Design review of a minibinder against a bacterial GrpB family protein

Target sequence: MVEVVSYDAEWPAAFAREVARIAPAFGEGLVAIHHIGSTSVPGLAAKPILDMLPEVTDIAVADAAAERLEVLGYEGLGAYGIPGRRYFRRTVAGRRTHHMHAFATGSDGLKRHLALRDYLRAHPDEAAAYGALKLRLASEVPDMEAFMDGKDAFVTALEARALAWLG

Starting binder, 88 residues: MSFEELAERVLEKHGERLEALKEGPLRGKAEAFEAAIKAGDFERAAELVEEILERLKEEGNHEIYLAVKRDLRKLVKSKEAAKRILEA

Structure prediction before any mutation:
């Protein structure tokens, strides 16, 4: 069963607290940690998992941080299918709580994640439509595969609009 | 074009995805998928795609699940056209 909840106004504060925990692990090669994904968009219903994007000067900075991030509860999974990414995940008491997607400055992944976030923040009607779709799918479909399939076309078109919007 | 040349061109098109999948817990399955395609064993390649997708589904990472589904399922389904060309 897929859990989707209404936007939680505490998500920005939770993100800020987690940034304070993890930023030291990256050292001087960290440019910024961006709040991304649906929890970064006010009013957007989301799975209650905080997506974070550490922007680094070189992707090797994320590789060097991996052991320190593990001490903080993050399992490192490498690129895990997305070129140029380092993916980390945190689970607390059997629940996934955080996803971390590290990218280097100038990478396609960084541009795409920020474009989608910034677009949805600027277009509350589209964010609301996306949230409504996710809530409907979460209540109607039996599993995560059906949930992902049901939102695929919407997300694909949304991302294309976001990229065209930012130029 | 020989089957081997066709397989190489198709795998090259999706090479970045496959190399990225080799980073992390799906390395063995990604390597096996690549080997199956090169050997013309498209039934085994199809089994491996579904195993990879099941693991990605369990992770719940929407972006990579859909990208792999689009990229690798199409590659496997193209085998029938390539196979018929090579058999003629």

The site on the target includes a loop running from A79 to P83, nearby strands carrying L77, Y87, R89 and R96, and a helical stretch from M144 to T156. All structures here are computed, as is every judgment that an edit strengthens, weakens or preserves binding; nothing is measured. Edits always refer to the binder, and each variant is compared with the working design, the best one so far.

The first variant combines P25G, in a loop, with E59D, in helix 3. The starting binder has no reliable placement on the target, so neither old residue has known partners. Predicted affinity is lower. The variant cannot be placed either, leaving no contacts to explain the result.

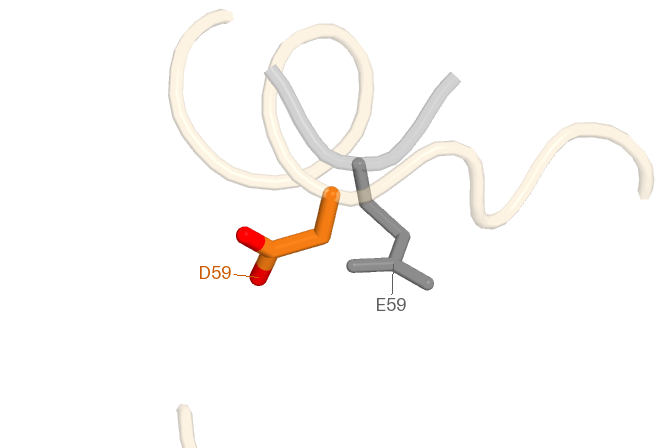
E59D, with the old binder laid onto the new pose and the old side chain gray, the new orange; target residues, blue in these close-ups, are too distant to be drawn. Dashes in these pictures mark polar contacts in a single prediction; only those that persist from model to model count as bonds in the text.

L56R and K57E change neighbors in helix 3, again with no known partners. The modelled interaction gets weaker. The placement remains uncertain, and the starting sequence stays as the working design.

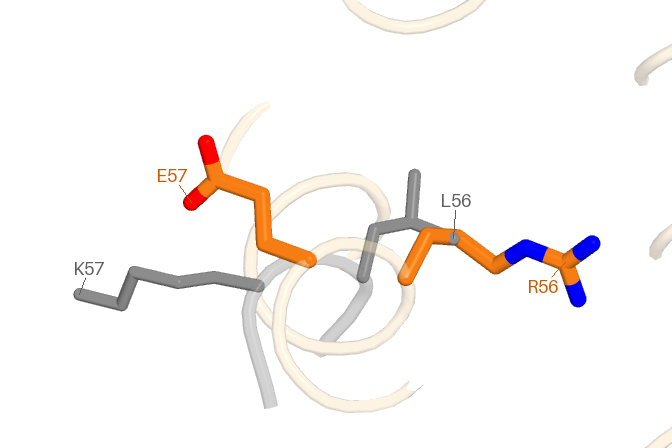
L56R and K57E, with the old binder laid onto the new pose and no target residue near enough to draw.

K57V alone replaces that same lysine with a small hydrophobic residue. Predicted affinity is higher, and the edit is kept. The binder now has a defined position, with V57 against the target's M144, E145 and M148. The methionines probably suit a compact nonpolar neighbor better than a charged one.

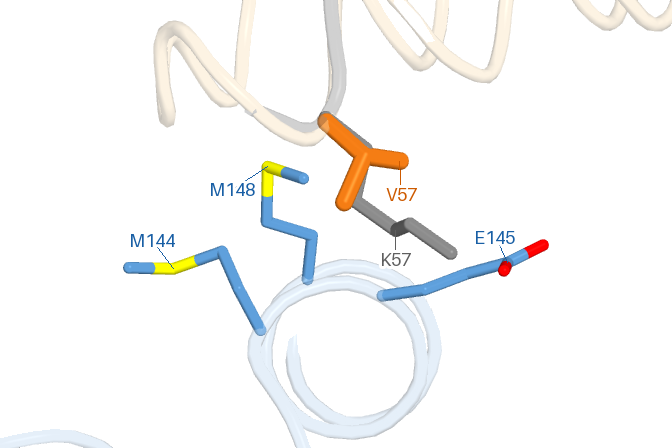
K57V with the target's M144, E145 and M148.

The next variant carries N61H, H62Y and I64A. Binder N61 grazes the target's R85, Y87 and M148, while in helix 4, H62 lies against target M148, K151 and D152, and I64 against Y80 and I82. The modelled interaction weakens. H61 meets target Y80 and Y87, but Y62 loses D152 and A64 loses Y80. Shortening residue 64 may be costly, though the edits cannot be separated.

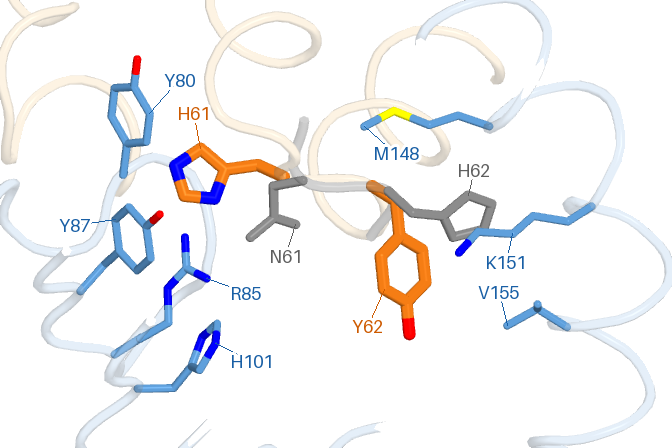
N61H and H62Y near the target's Y80, Y87, M148 and K151.

E23T and L26F alter the loop after helix 1, where E23 makes backbone hydrogen bonds with the target's A79 and Y80, and L26 rests on Y80. Predicted binding is stronger, so both are carried forward. T23 hydrogen-bonds to the target's A79 backbone, F26 stays on Y80, and binder E16 reaches target P83. Aromatic packing against the tyrosine could help, but neither edit is tested alone.

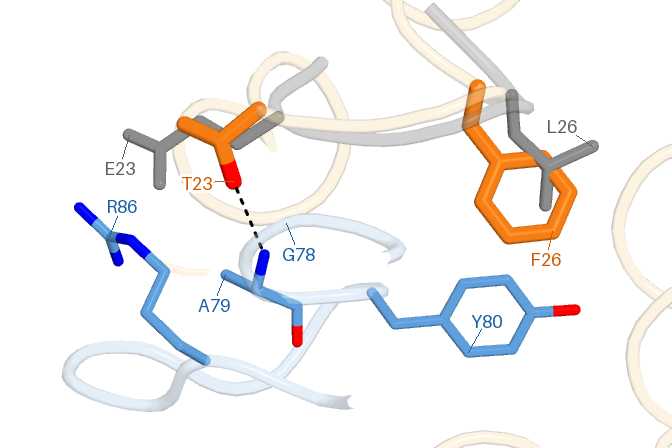
E23T and L26F beside the target's G78, A79 and Y80.

L21V comes with G60N. Binder L21, in helix 1, touches the target's G81, and the backbone of loop residue G60 hydrogen-bonds to target K47. Predicted affinity falls sharply. The binder loses its defined position, perhaps because the turn needs glycine's flexibility, although the shorter residue 21 could also be responsible.

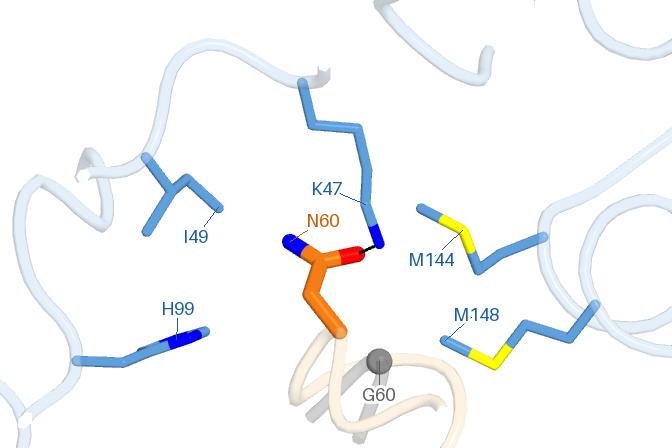
G60N with the target's K47, H99, M144 and M148.

F26Y, R55H and E59K are made together. Binder F26 lies on the target's Y80, which R55 of helix 3 only brushes. E59 contacts target Y80, hydrogen-bonds to Y87 and forms salt bridges with R89 and R96. The modelled interaction gets much weaker. No reliable placement remains; a lysine facing those arginines is the likeliest cause, though not an isolated one.

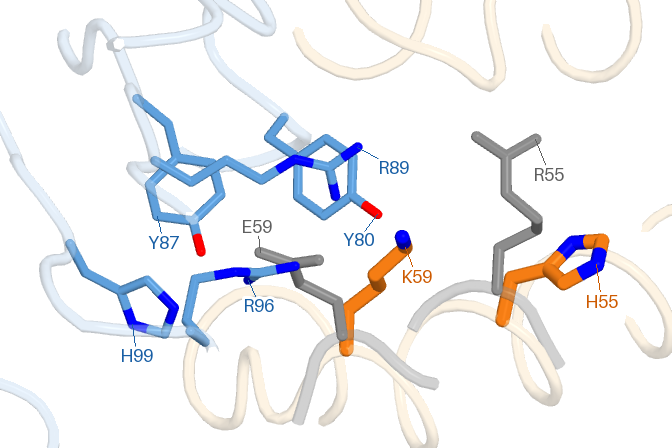
R55H and E59K, with the variant laid onto the earlier design's pose, near the target's Y80, Y87, R89 and R96.

H62F changes a histidine that now sits against the target's M148, K151 and V155. Predicted affinity is far lower. Phenylalanine touches the same residues, so the contacts do not explain the drop. A ring with no polar group may be a poor match near the target's K151 and D152.

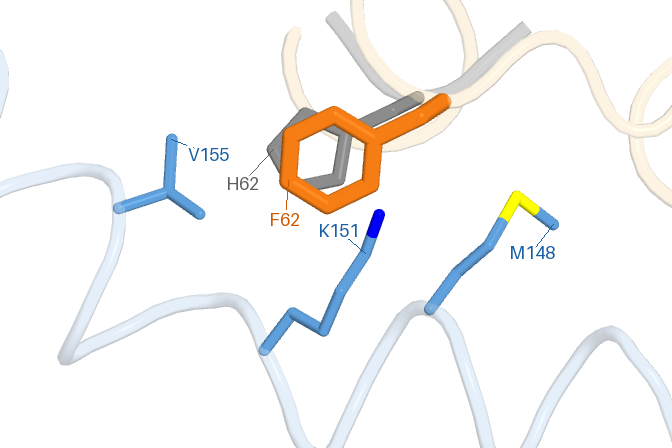
H62F against the target's M148, K151 and V155.

T23L and P25M return to the loop, where T23 hydrogen-bonds to the target's A79 backbone and P25 rests on L77 and Y80. Modelled binding weakens greatly. The binder can no longer be placed with confidence. Losing threonine's hydroxyl, proline's rigidity or both may disturb the loop.

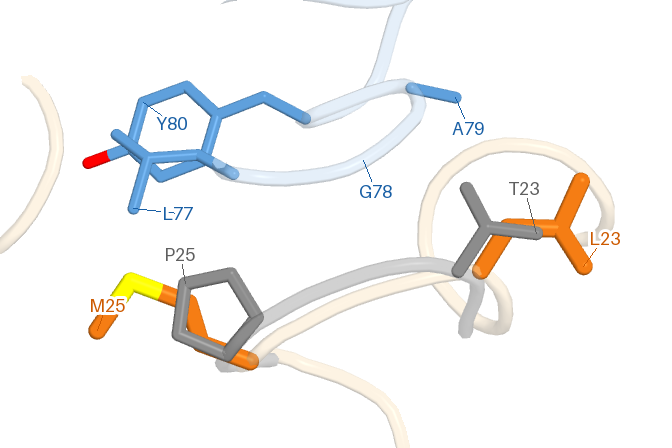
T23L and P25M along the target's L77 to Y80.

L56V and L66V shorten leucines in helices 3 and 4 that touch the target's Y80 and D152, respectively. The modelled interaction gets stronger, and both join the working design. V56 only grazes Y80, V66 retains D152, and binder H62 now reaches D152 too. Smaller side chains may let the helices settle better, but the contacts say little.

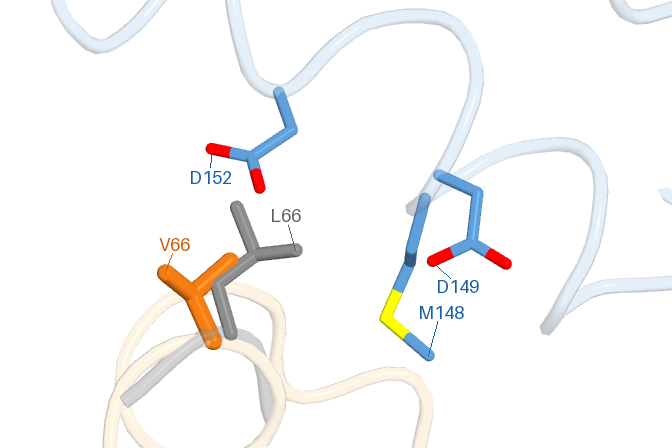
L66V near the target's M148, D149 and D152.

A20I is paired with E59L. Binder A20, in helix 1, nestles against the target's G81, I82 and P83 and shares a backbone hydrogen bond with G81; E59 still engages target Y87, R89 and R96. Predicted affinity is much lower. The placement becomes unreliable, and either crowding at position 20 or the missing salt bridges could account for it.

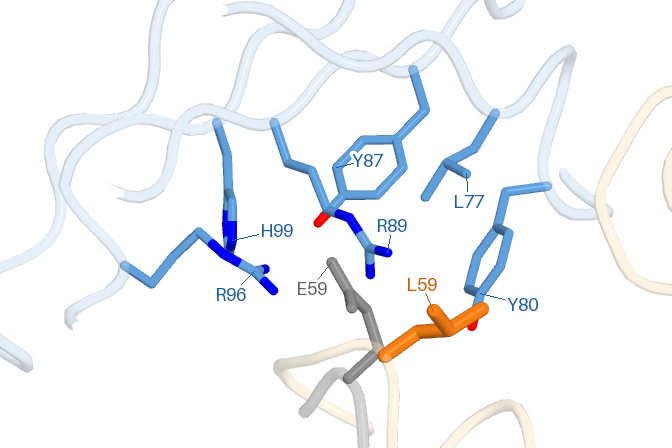
E59L, with the variant laid onto the earlier design's pose, near the target's Y87, R89 and R96.

A20V and F26W enlarge the alanine beside the target's G81 and the ring on its Y80. Again the modelled interaction is far weaker. The binder has no dependable position. Both branched replacements for A20 accompany large losses, suggesting little room there, although each comes with another edit.

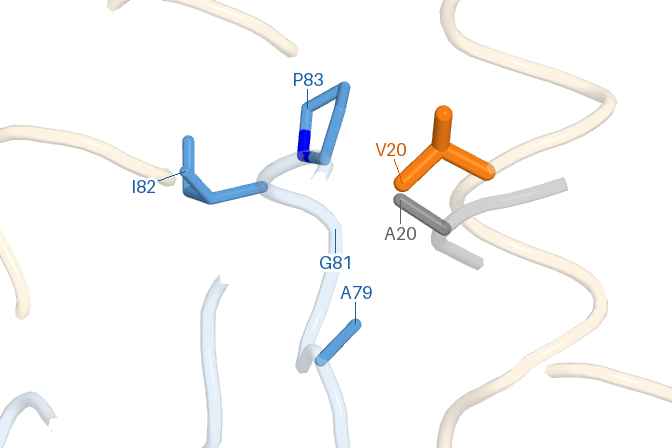
A20V beside the target's G81, I82 and P83.

R73N replaces a helix 4 arginine that makes only glancing contact with the target's E145. Predicted affinity drops. N73 has no lasting partner, and binder V57 loses target M148, although R17 gains G81. A long, positive side chain probably helps near this acidic patch even without a fixed contact.

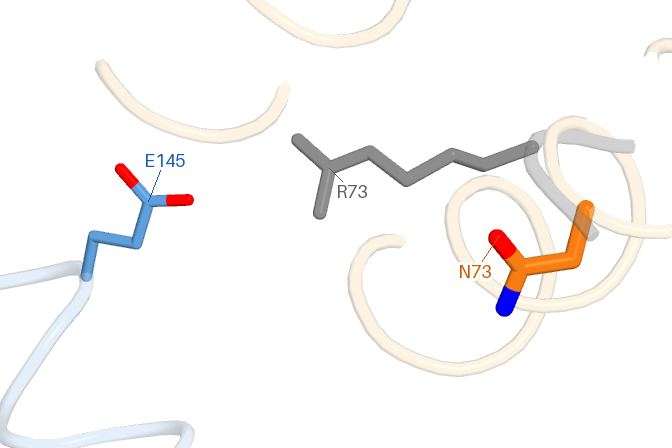
R73N near the target's E145.

I64T changes a residue lying against the target's Y80, G81 and I82. The modelled interaction strengthens, and the edit is retained. T64 still touches Y80 and adds hydrogen bonds to its backbone and to target R85. Binder E63 gains a salt bridge with R85 and a hydrogen bond to target H113, while V56 closes on Y80. Threonine seems to supply both some bulk and a polar group, a combination isoleucine and alanine lack.

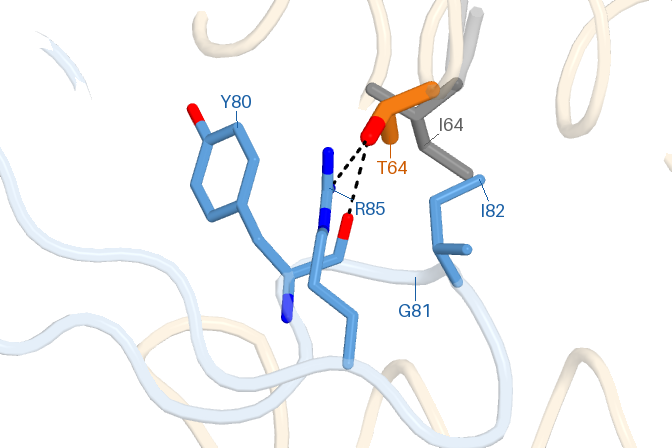
I64T among the target's Y80, G81, I82 and R85.

Y65R replaces a helix 4 tyrosine that lies over the target's E145, M148 and D149 and hydrogen-bonds to both acids. Predicted binding is weaker. R65 forms salt bridges with those acids, but the binder loses the contacts of G60 with target K47, V66 with D152 and R73 with E145. Complementary charge apparently does not make up for the ring's fit.

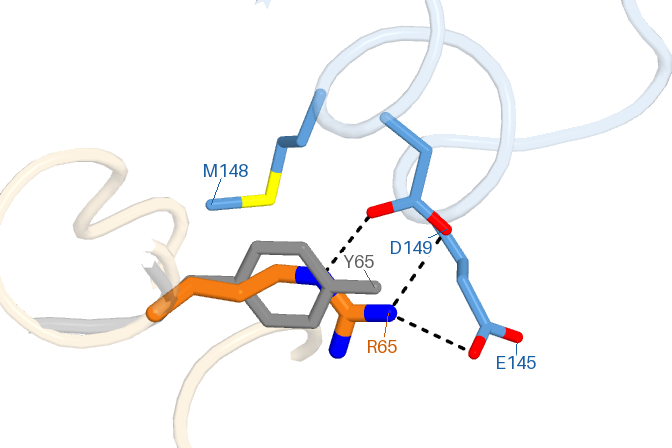
Y65R with the target's E145, M148 and D149.

R17Y accompanies G24N. Binder R17, in helix 1, hydrogen-bonds to the target's G81 backbone, and loop residue G24 skims L77 and G78. Predicted affinity declines steeply. Y17 rests on target P83 instead, and N24 just reaches L77. The binder also loses T23's backbone bond to target A79, P25's contact with L77 and R73's salt bridge with E145, suggesting that either edit, or both, shifts the loop.

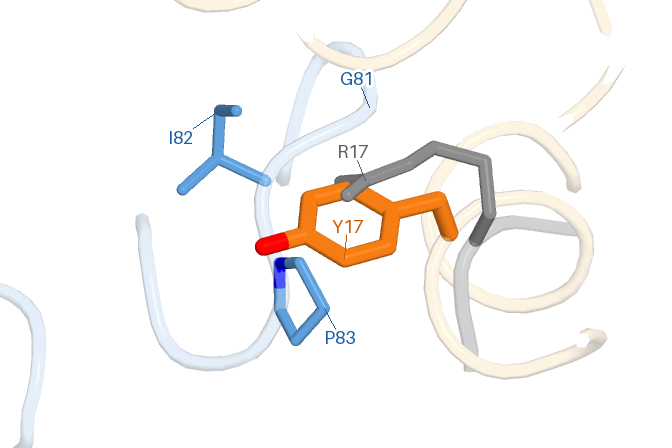
R17Y beside the target's G81, I82 and P83.

H62Y returns, this time with L75V and K79S, also in helix 4. Binder H62 touches the target's M148, K151 and D152, while L75 and K79 have no persistent partners. The modelled interaction gets stronger, and all three are kept. Y62 adds target V155 and a hydrogen bond to D152, although binder V66 and K69 lose D152 and G60 loses target K47. The hydroxyl may explain the contrast with phenylalanine. However, H62Y also appeared in a weaker variant, where it did not reach D152, and the other edits here may contribute.

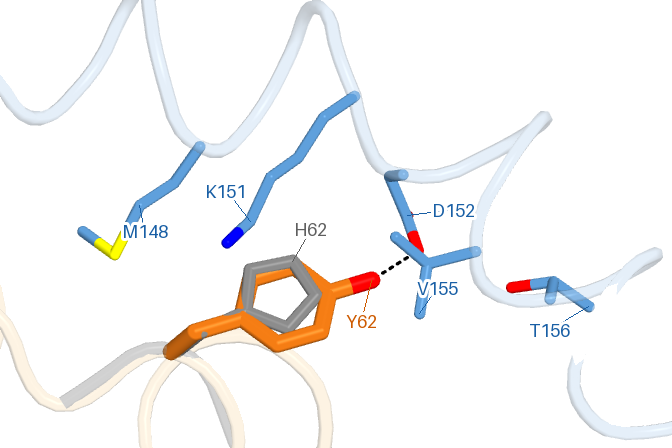
H62Y with the target's M148, K151, D152 and V155.

P25I replaces the loop proline resting on the target's L77 and Y80. Predicted affinity is about the same, and proline stays. I25 touches only Y80, while the backbones of binder R55 and G60 gain hydrogen bonds to target Y80 and K47. These changes may offset one another.

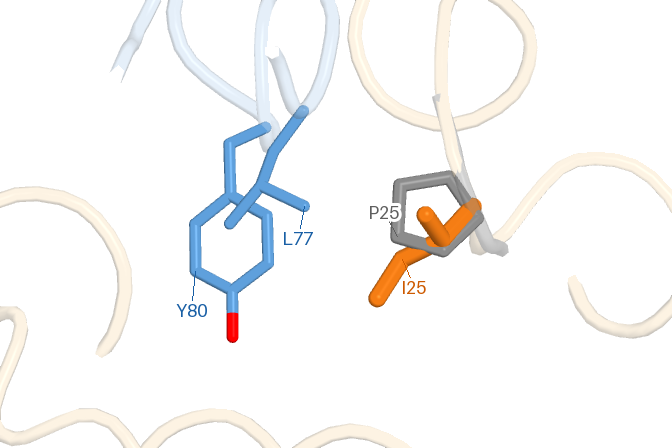
P25I with the target's L77 and Y80.

The best design overall carries E23T, L26F, L56V, K57V, H62Y, I64T, L66V, L75V and K79S. Its predicted binding is far stronger than the starting binder's, and its interface is modelled with confidence.

Final sequence: MSFEELAERVLEKHGERLEALKTGPFRGKAEAFEAAIKAGDFERAAELVEEILERVVEEGNYETYVAVKRDLRKVVKSSEAAKRILEA

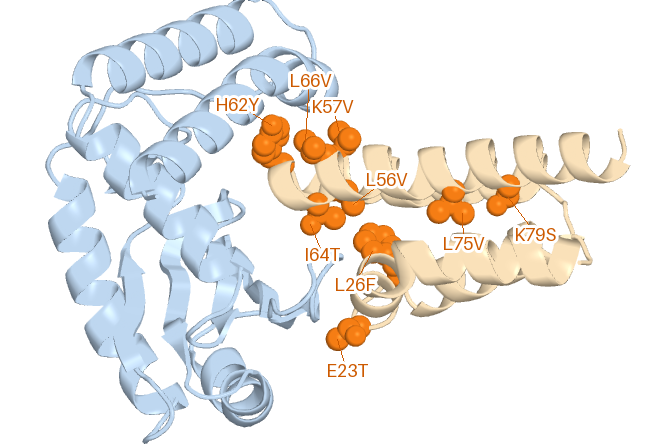
The whole final complex, with the target pale blue, the binder pale orange and side chains that differ from the start as orange spheres.

The predictions favor a binder that surrounds the target's Y80, here with P25, F26, V56, E59, N61 and T64, and bonds to the neighboring loop backbone through R17, A20 and T23. They favor a small residue at binder position 20, glutamate at 59 facing the target's R89 and R96, and threonine at 64, with E63 beside it, toward target R85. Along the target's helical stretch, they favor a compact hydrophobic residue at binder position 57, rings with polar groups at 62 and 65, and positive side chains at 69 and 73 near the acids.

Single edits argue against phenylalanine at 62, arginine at 65 and asparagine at 73. On the less certain evidence of combined edits, the predictions also discourage enlarging binder residues 20 or 26 beyond alanine and phenylalanine, removing the charge at 59, or replacing the glycines at 24 and 60.